Engineer: The target is a VRR-NUC domain-containing protein.

Target sequence: MRRRSPISTGAVRRAPRRSPEFDEQCALFEWARIPANIARYPGLDLISASLNGVKLSKAQAGKAKAAGMLAGEHDLRIPVPRGGFVGLIVEMKAGKGRPTPAQLWYGERMEAEGHCVRYAWSWLDARAVIIAYLCGLLCAPSGTKIKPSV

Starting minibinder sequence: QNPPVQLDAEQIEAIGELGRRRIRRDAKSEKEAKEDLAYLEKFVAGLKAGKVPHDKAKRAVTYLIDGKVAEAAELLAQN

Co-folded model of the target and the binder:
Amino acid sequence: MRRRSPISTGAVRRAPRRSPEFDEQCALFEWARIPANIARYPGLDLISASLNGVKLSKAQAGKAKAAGMLAGEHDLRIPVPRGGFVGLIVEMKAGKGRPTPAQLWYGERMEAEGHCVRYAWSWLDARAVIIAYLCGLLCAPSGTKIKPSV
Amino acid sequence: QNPPVQLDAEQIEAIGELGRRRIRRDAKSEKEAKEDLAYLEKFVAGLKAGKVPHDKAKRAVTYLIDGKVAEAAELLAQN
């Protein structure tokens, strides 16, 4: 299976011009904004997303950059401390997509500042990551312990 | 000590489904997938029974989320 987006396959303009990653992000937010889910997962109500995945005209992109848009900023954040992390940062991927160099830089810098940085390849995977985070079930990728803060 | 983690059915389902997707996506053979899925299902059953120590659950979930299926399987195979 090709890892590239199939958006243009057979249905130009009927499929969104947005990437499959953006479509998965939209599905995730449909789940995240359901009031019952917000009540079930304290902190979920603070989830937000950057506009990096939104297609912008050249003029719009120039304005966004001038206003502070950061290249490589991950798609999703939950600024809620859990499990020894100060917050959760998630980048949506599709297929076998891999982080860009800018995303790797952003992720490393955010990890250095105490954030939990993860990637998800579907909205269902992202949901599982978010649930695990808010339940305190994530730690460093190679580690088994979260050092208590004092 | 290391008390068992307490999760509800929706939380356990989300973790289990993520694990199954990662194993199926990353497995190099059908045999490998079946072996790893068997360990995962034991883990899920242990979560439902409230018998999985919190540290083991964190390590296993972290490995599964990170696509480190071999490491997850090795951990889950331990008694």
């Amino acid at each position: 299976m090709r890892r590239r987006s199939p958006i243009s396959t057979g249905a130009v303009r009927r499929a969104p011009r947005r990437s499959p990653e953006f479509d998965e992000q939209c599905a995730l937010f449909e789940w995240a904004r359901i009031p019952a889910n917000i009540a079930r997962y304290p902190g979920l109500d603070l989830i937000s997303a950057s506009l990096n995945g939104v297609k912008l005209s050249k003029a719009q992109a120039g304005k966004a950059k001038a206003a502070g848009m950061l290249a490589g900023e991950h798609d999703l954040r939950i600024p809620v401390p859990r499990g020894g992390f100060v917050g959760l940062i998630v980048e949506m991927k599709a297929g076998k997509g891999r982080p860009t160099p800018a995303q790797l830089w952003y992720g490393e810098r955010m990890e250095a500042e105490g954030h939990c940085v993860r990637y998800a390849w579907s909205w269902l995977d992202a949901r599982a990551v978010i649930i695990a985070y808010l339940c305190g079930l994530l730690c460093a990728p190679s580690g088994t312990k979260i050092k208590p803060s004092v | 000590q290391n008390p068992p983690v307490q999760l509800d059915a929706e939380q356990i389902e989300a973790i289990g489904e993520l694990g199954r997707r990662r194993i199926r996506r990353d497995a190099k053979s059908e045999k490998e997938a079946k072996e790893d899925l068997a360990y995962l299902e034991k883990f899920v059953a242990g979560l439902k029974a409230g018998k999985v120590p919190h540290d083991k659950a964190k390590r296993a979930v972290t490995y599964l989320i990170d696509g480190k299926v071999a490491e997850a399987a090795e951990l889950l195979a331990q008694n």

Analyst: All structures and binding outcomes here are computed predictions, and none has been measured.

Engineer: The first step is L18V/D66L. Binder L18, in helix 1, rests on target D125 and A128, while D66, in helix 3, forms a salt bridge with target R118. Would dropping this variant mean missing a better binder?

Analyst: No, predicted binding falls sharply, so the starting design remains the baseline. The variant has no reliable placement on the target. Valine has a shorter reach and leucine cannot pair with arginine's charge, so either edit could be responsible.

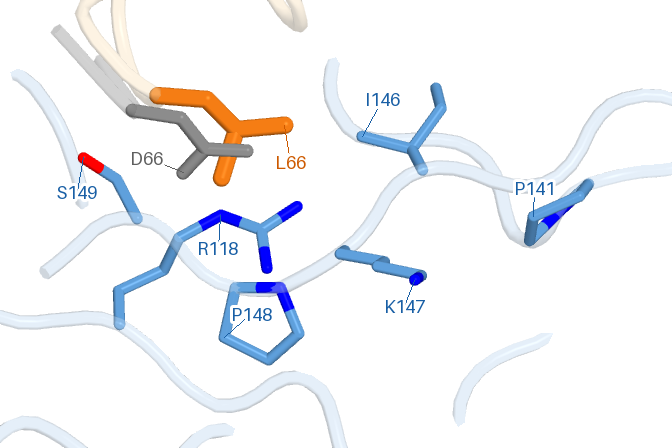
Binder edit D66L near target R118, P141 and I146, with the old side chain gray, the new one orange and target residues blue. In every panel, a dashed line is a polar contact in that particular model; the discussion ignores those that don't recur across predictions.

Engineer: Binder A57, in helix 3, only grazes target L137. Is A57F expected to keep, gain or lose binding?

Analyst: It is likely to lose binding. The ring does settle against target L137, but the binder shifts and its A14 leaves target A128. The added bulk may fit only by displacing the binder.

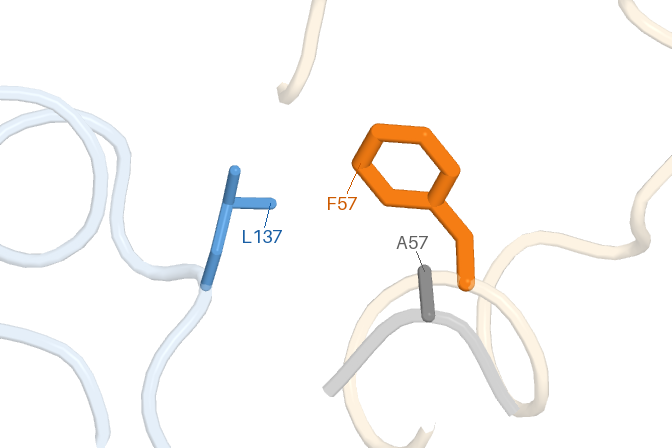
Binder edit A57F beside target L137.

Engineer: In binder helix 3, V61 brushes target A132, L137 and L138, and D66 pairs with target R118. Would I regret ordering V61Y/D66S?

Analyst: Probably, as modelled binding is much worse. The tyrosine lies against target A132 and L138, and the serine hydrogen-bonds to target R118. Binder T62 and I65 lose their packing on target C139 and V129, respectively. The lost charge or the large ring could be the cause.

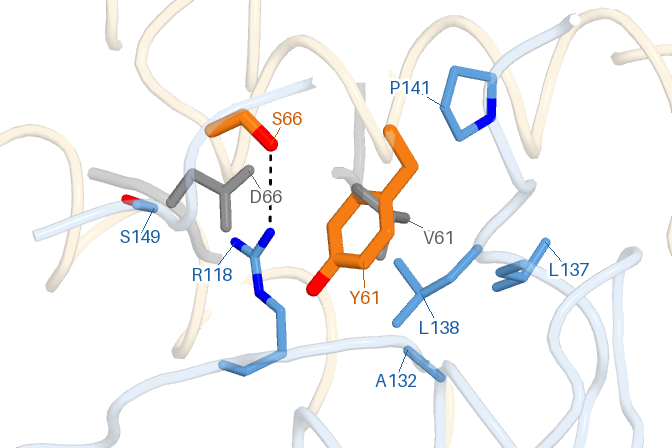
Binder edits V61Y/D66S with target R118, A132, L137 and L138.

Engineer: Binder K68 sits in a loop with no lasting target contact. Up, down or flat after K68T?

Analyst: Down, in the prediction. Threonine makes no lasting contact either, while binder L7 gains target C135 and binder V61 gains target L137. These contacts don't explain the decline.

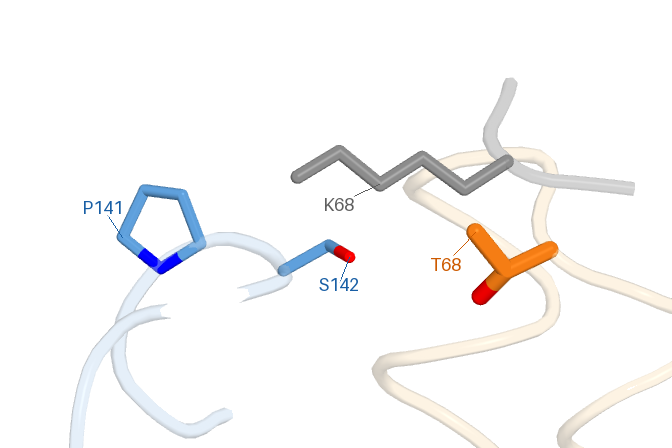
Binder edit K68T near target P141 and S142.

Engineer: Suppose V61L goes into binder helix 3, where valine just reaches target A132, L137 and L138. What happens to binding?

Analyst: Little change is predicted, so the baseline keeps valine. Leucine sits more fully against target A132 and L137. There seems to be room for a somewhat larger hydrophobic side chain, but no reward for it.

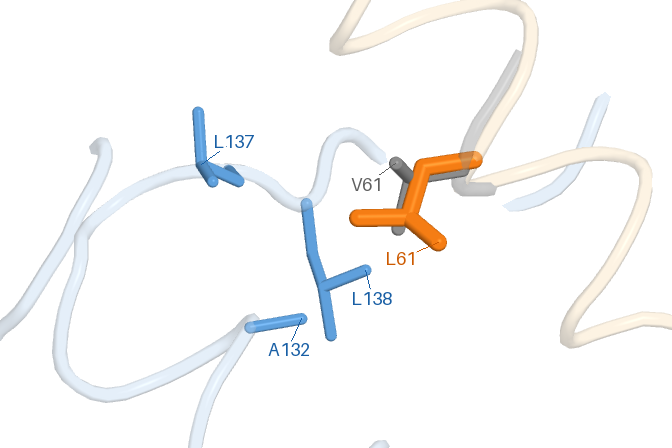
Binder edit V61L among target A132, L137 and L138.

Engineer: Binder V5, in the opening loop, lightly touches target L137. How would binding shift with V5I?

Analyst: It is expected to weaken. Isoleucine makes fuller contact with target L137, but binder R21 loses its salt bridge to target D125. That loss may outweigh the gain, though its link to the edit is unclear.

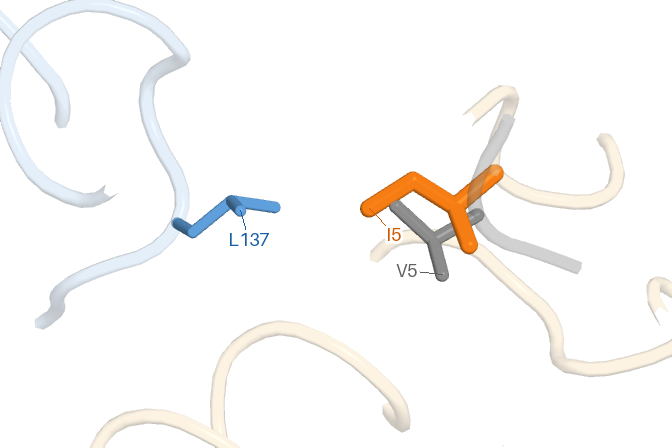
Binder edit V5I beside target L137.

Engineer: In binder helix 1, I15 grazes target L137, while R22 leans on target W121 and pairs with target D125. Would I miss a better binder by skipping I15V/R22Q?

Analyst: No, computed binding is far poorer, and no dependable bound arrangement emerges. Neutral glutamine cannot replace the salt bridge, which may matter, but trimming the isoleucine could also contribute.

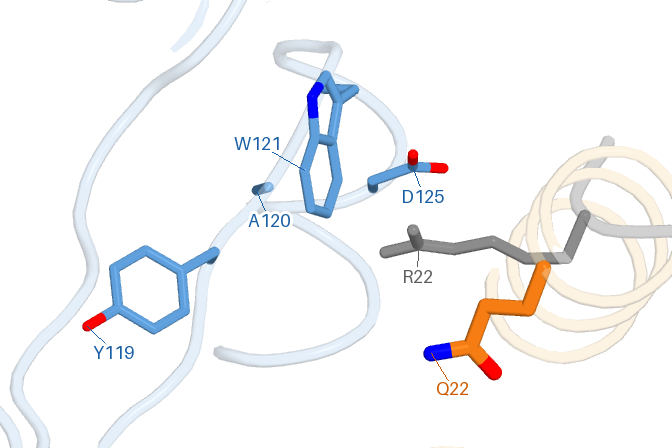
Binder edit R22Q near target W121 and D125.

Engineer: Also in binder helix 1, Q11 lies against target Y41 and I131, and L18 against target D125 and A128. Should Q11I/L18F keep, gain or lose binding?

Analyst: It is predicted to gain, and both edits enter the baseline. Binder I11 meets target I131 and C135, while F18 keeps leucine's partners. Binder V61 gains packing on target L137, and binder T62 loses it on target C139. A nonpolar isoleucine and a broader ring plausibly suit this largely hydrophobic face of the target helix, though neither can be credited alone.

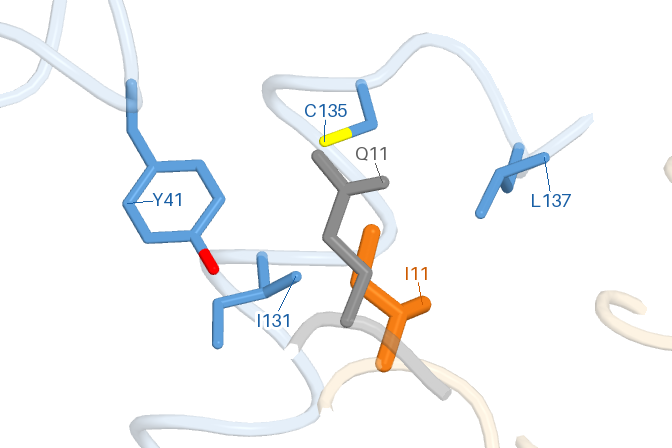
Binder edit Q11I with target Y41, I131, C135 and L137.

Engineer: Binder F18 now covers target D125 and A128, and I65, in helix 3, touches target L138. Is F18L/I65L an order I'd regret?

Analyst: Probably, since predicted binding drops steeply and the binder's placement becomes uncertain. The starting design docks with leucine at 18, so the altered branching at 65 may add to any cost of losing the ring.

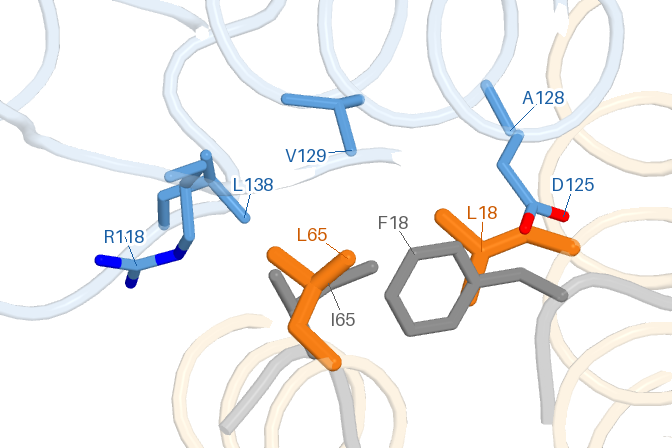
Binder edits F18L/I65L with target D125, A128, V129 and L138.

Engineer: Binder E10, in helix 1, lies along target R40 and forms a salt bridge with it. Is binding up, down or flat after E10D?

Analyst: Up, by the prediction, so E10D joins Q11I/L18F in the baseline. Aspartate keeps the salt bridge without the packing. Being one carbon shorter, it may hold the same charge in place with less flexibility to give up.

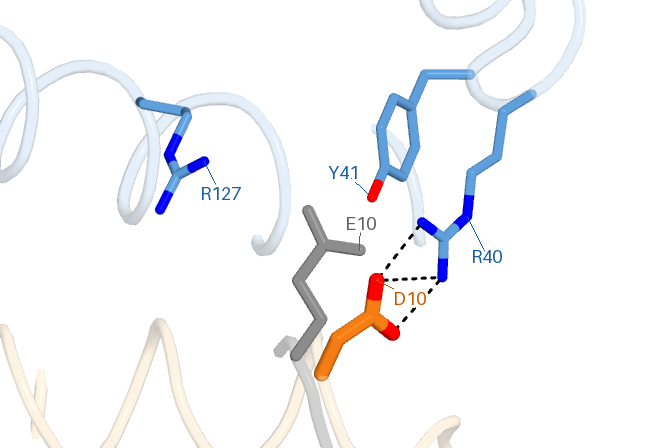
Binder edit E10D near target R40, Y41 and R127.

Engineer: In this baseline, binder H54 in helix 3 has no persistent target contact. Suppose it becomes H54F: what follows?

Analyst: Expected binding hardly changes, and histidine stays. Phenylalanine reaches target L137, but as with V61L, extra contact there appears to add little.

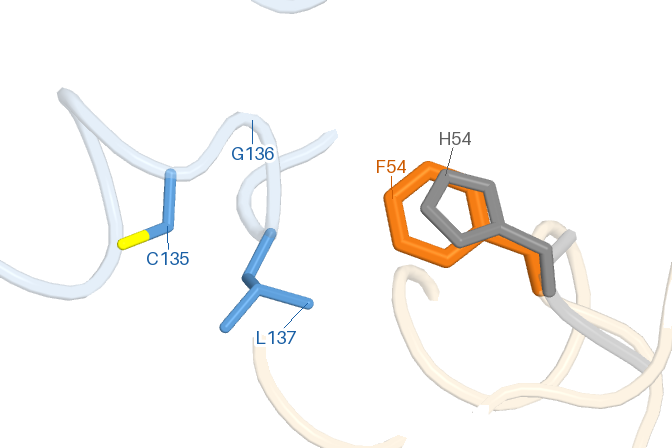
Binder edit H54F beside target C135, G136 and L137.

Engineer: Binder D10 pairs with target R40, while K31, in helix 2, has no regular target partner. How would D10E/K31E shift binding?

Analyst: It would weaken in the model. Binder E10 touches target R40 without the salt bridge, and E31 finds no partner. Target V129 trades contact with binder F18 for binder I65. Undoing the favorable aspartate probably contributes, though the charge reversal at 31 may too.

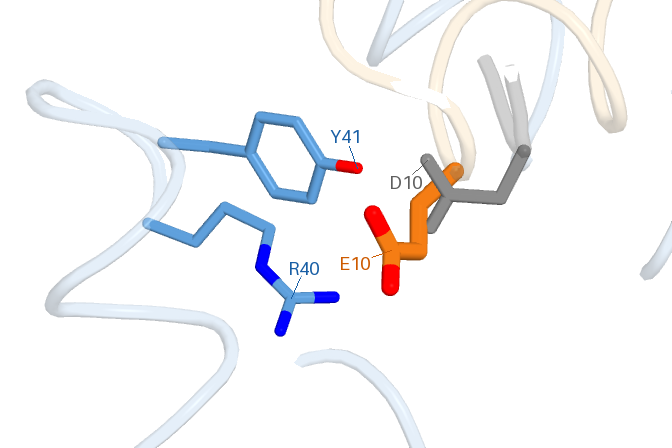
Binder edit D10E beside target R40 and Y41.

Engineer: D10E/H54F again replaces the binder aspartate paired with target R40, along with the unengaged histidine. Would leaving it out cost me a better binder?

Analyst: No, predicted binding is about the same, so the baseline stands. Binder E10 forms salt bridges with target R40 and R127, and F54 meets target L137. Binder K58 also gains target L138, and binder R59 and T62 settle against target C139. These additions may offset the loss of aspartate.

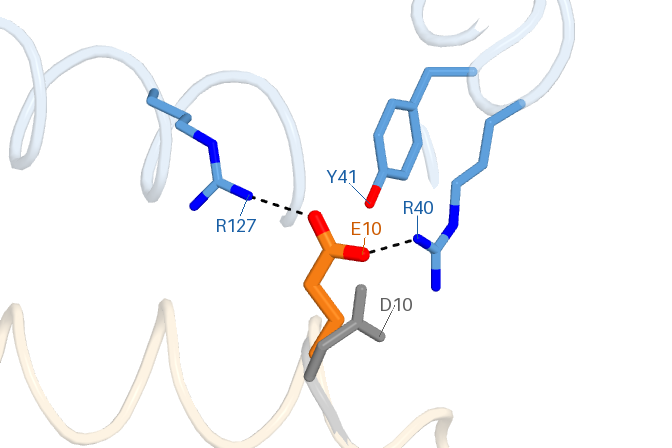
Binder edit D10E with target R40, Y41 and R127.

Engineer: Binder F18 covers target D125, A128 and V129, and D66 pairs with target R118. Is F18R/D66Y likely to keep, gain or lose binding?

Analyst: A large loss is predicted, with no convincing docked structure. One edit brings a charge to a partly nonpolar patch, and the other removes the acid facing target R118. Either could undermine the interface.

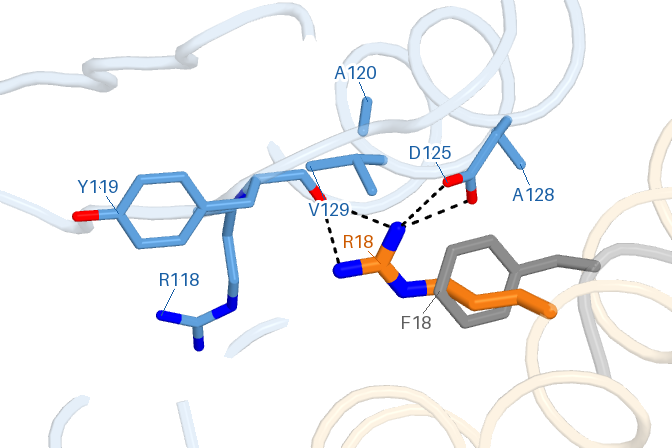
Binder edit F18R near target R118, D125, A128 and V129.

Engineer: Binder R25, in helix 1, forms a salt bridge with target D125, as D66 does with target R118. Would I be sorry to order R25F/D66E?

Analyst: Probably, because computed binding is much weaker. Binder F25 holds no target contact, while E66 keeps the bridge and lies against target R118. Binder F18 loses target V129 to binder I65, and binder V61 leaves target L137. The missing arginine is a plausible cause, but the longer acid could also disturb the fit.

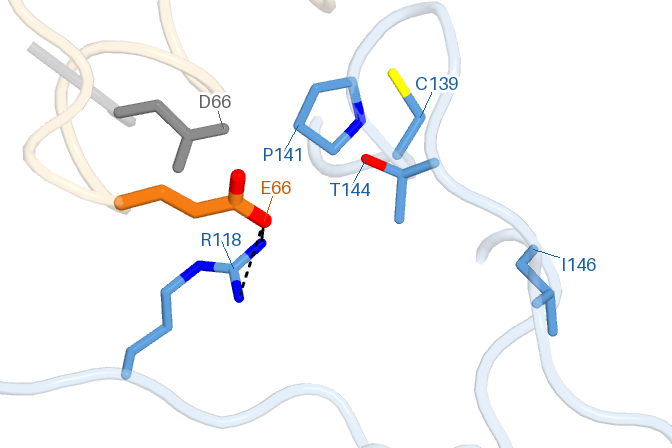
Binder edit D66E near target R118, C139 and P141.

Engineer: Binder R21, in helix 1, rests on target L124 and hydrogen-bonds to its backbone. Like R25, it also pairs with target D125. Up, down or flat for R21V/R25K?

Analyst: Far down, in the prediction. Neither new residue engages the target steadily, although binder I11, T62 and I65 gain packing. Valine lacks arginine's reach and charge, and lysine keeps the charge but not the bridge. Losing the hold on target L124 and D125 probably dominates.

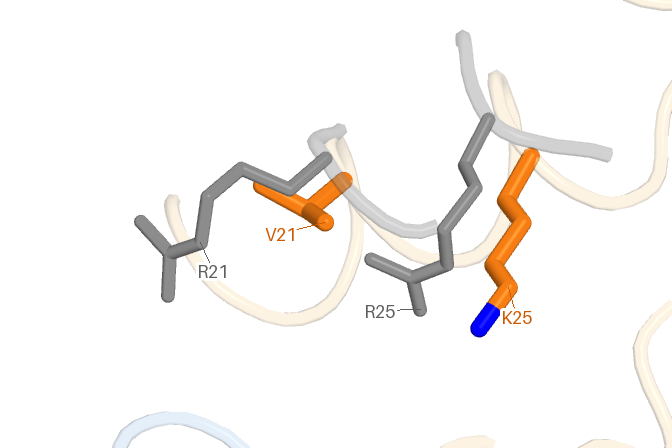
Binder edits R21V/R25K, with the old binder laid onto the new pose and no target residue close enough to draw.

Engineer: Suppose the binder takes R21F/K58F. Its R21 holds target L124 and D125, and its K58, in helix 3, lies against target L137 and C139. What happens?

Analyst: Binding is expected to weaken greatly, and the binder cannot be placed with confidence. Phenylalanine cannot supply arginine's salt bridge or side-chain hydrogen bond, which fits the previous step, though the ring at 58 may also interfere.

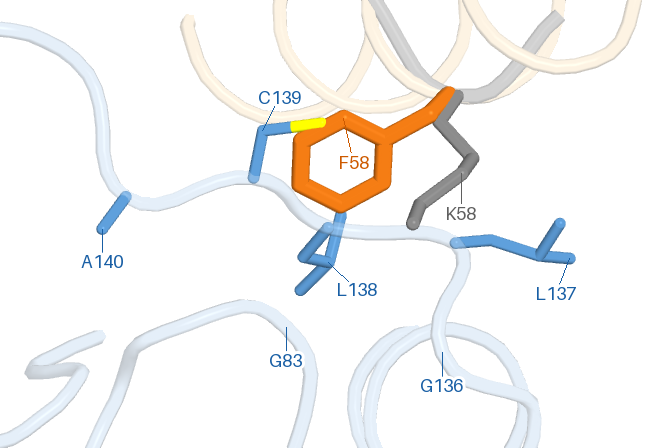
Binder edit K58F near target L137, L138 and C139, with the variant laid onto the earlier design's pose.

Engineer: Binder I11 sits on target I131, and R59, in helix 3, skims target C139. How would binding move with I11Y/R59W?

Analyst: It is predicted to weaken. The tyrosine touches target A128 and I131 and hydrogen-bonds to the A128 backbone, while the tryptophan spreads over target C139, K145, I146 and P148. However, the binder shifts, its F18 leaves target V129, and its R21 loses the hydrogen bond to target L124. The large rings may win their contacts at the expense of more useful ones.

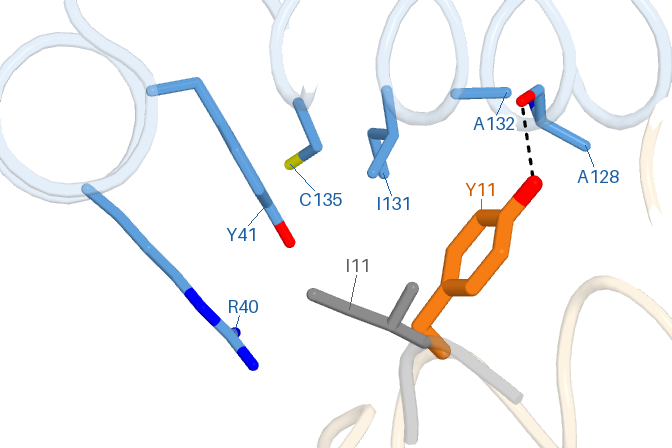
Binder edit I11Y with target Y41, A128, I131 and C135.

Engineer: Which design comes out best overall?

Analyst: The one carrying E10D/Q11I/L18F, predicted to bind far better than the start, with a confidently modelled interface.

Final sequence: QNPPVQLDADIIEAIGEFGRRRIRRDAKSEKEAKEDLAYLEKFVAGLKAGKVPHDKAKRAVTYLIDGKVAEAAELLAQN

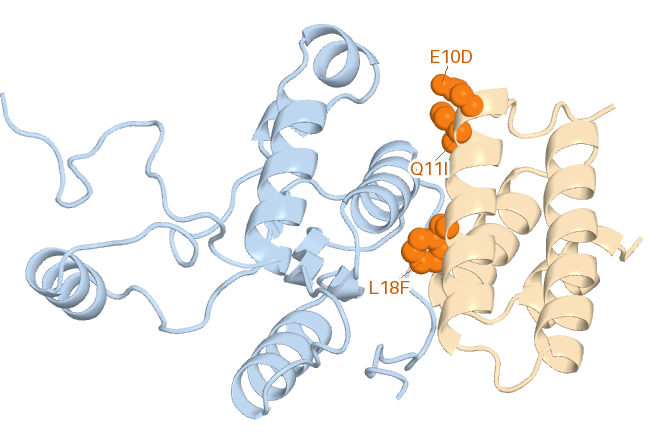
The whole final complex, with the target pale blue, the binder pale orange and the side chains changed by E10D/Q11I/L18F as orange spheres.

Engineer: So what does this target want from a binder?

Analyst: The predictions favor hydrophobic packing flanked by charge pairs. In binder helix 1, that means isoleucine at 11 against target I131, together with phenylalanine at 18 over target D125, A128 and V129. Binder L7, K58, V61 and I65 cover the target loop from L137 to C139, and binder T62 hydrogen-bonds to that loop's backbone.

For charge, they favor acids at binder 8 and 10 facing target R40, preferably aspartate at 10, arginines at binder 21 and 25 facing target D125, and aspartate at binder 66 facing target R118. Every variant altering binder R21, R22, R25 or D66 is predicted to be far worse, although each carries a second edit.

They argue against stripping those charges, and against bulky rings that shift the binder, as with A57F or I11Y/R59W. Simply adding contact with target L137 brings no predicted gain.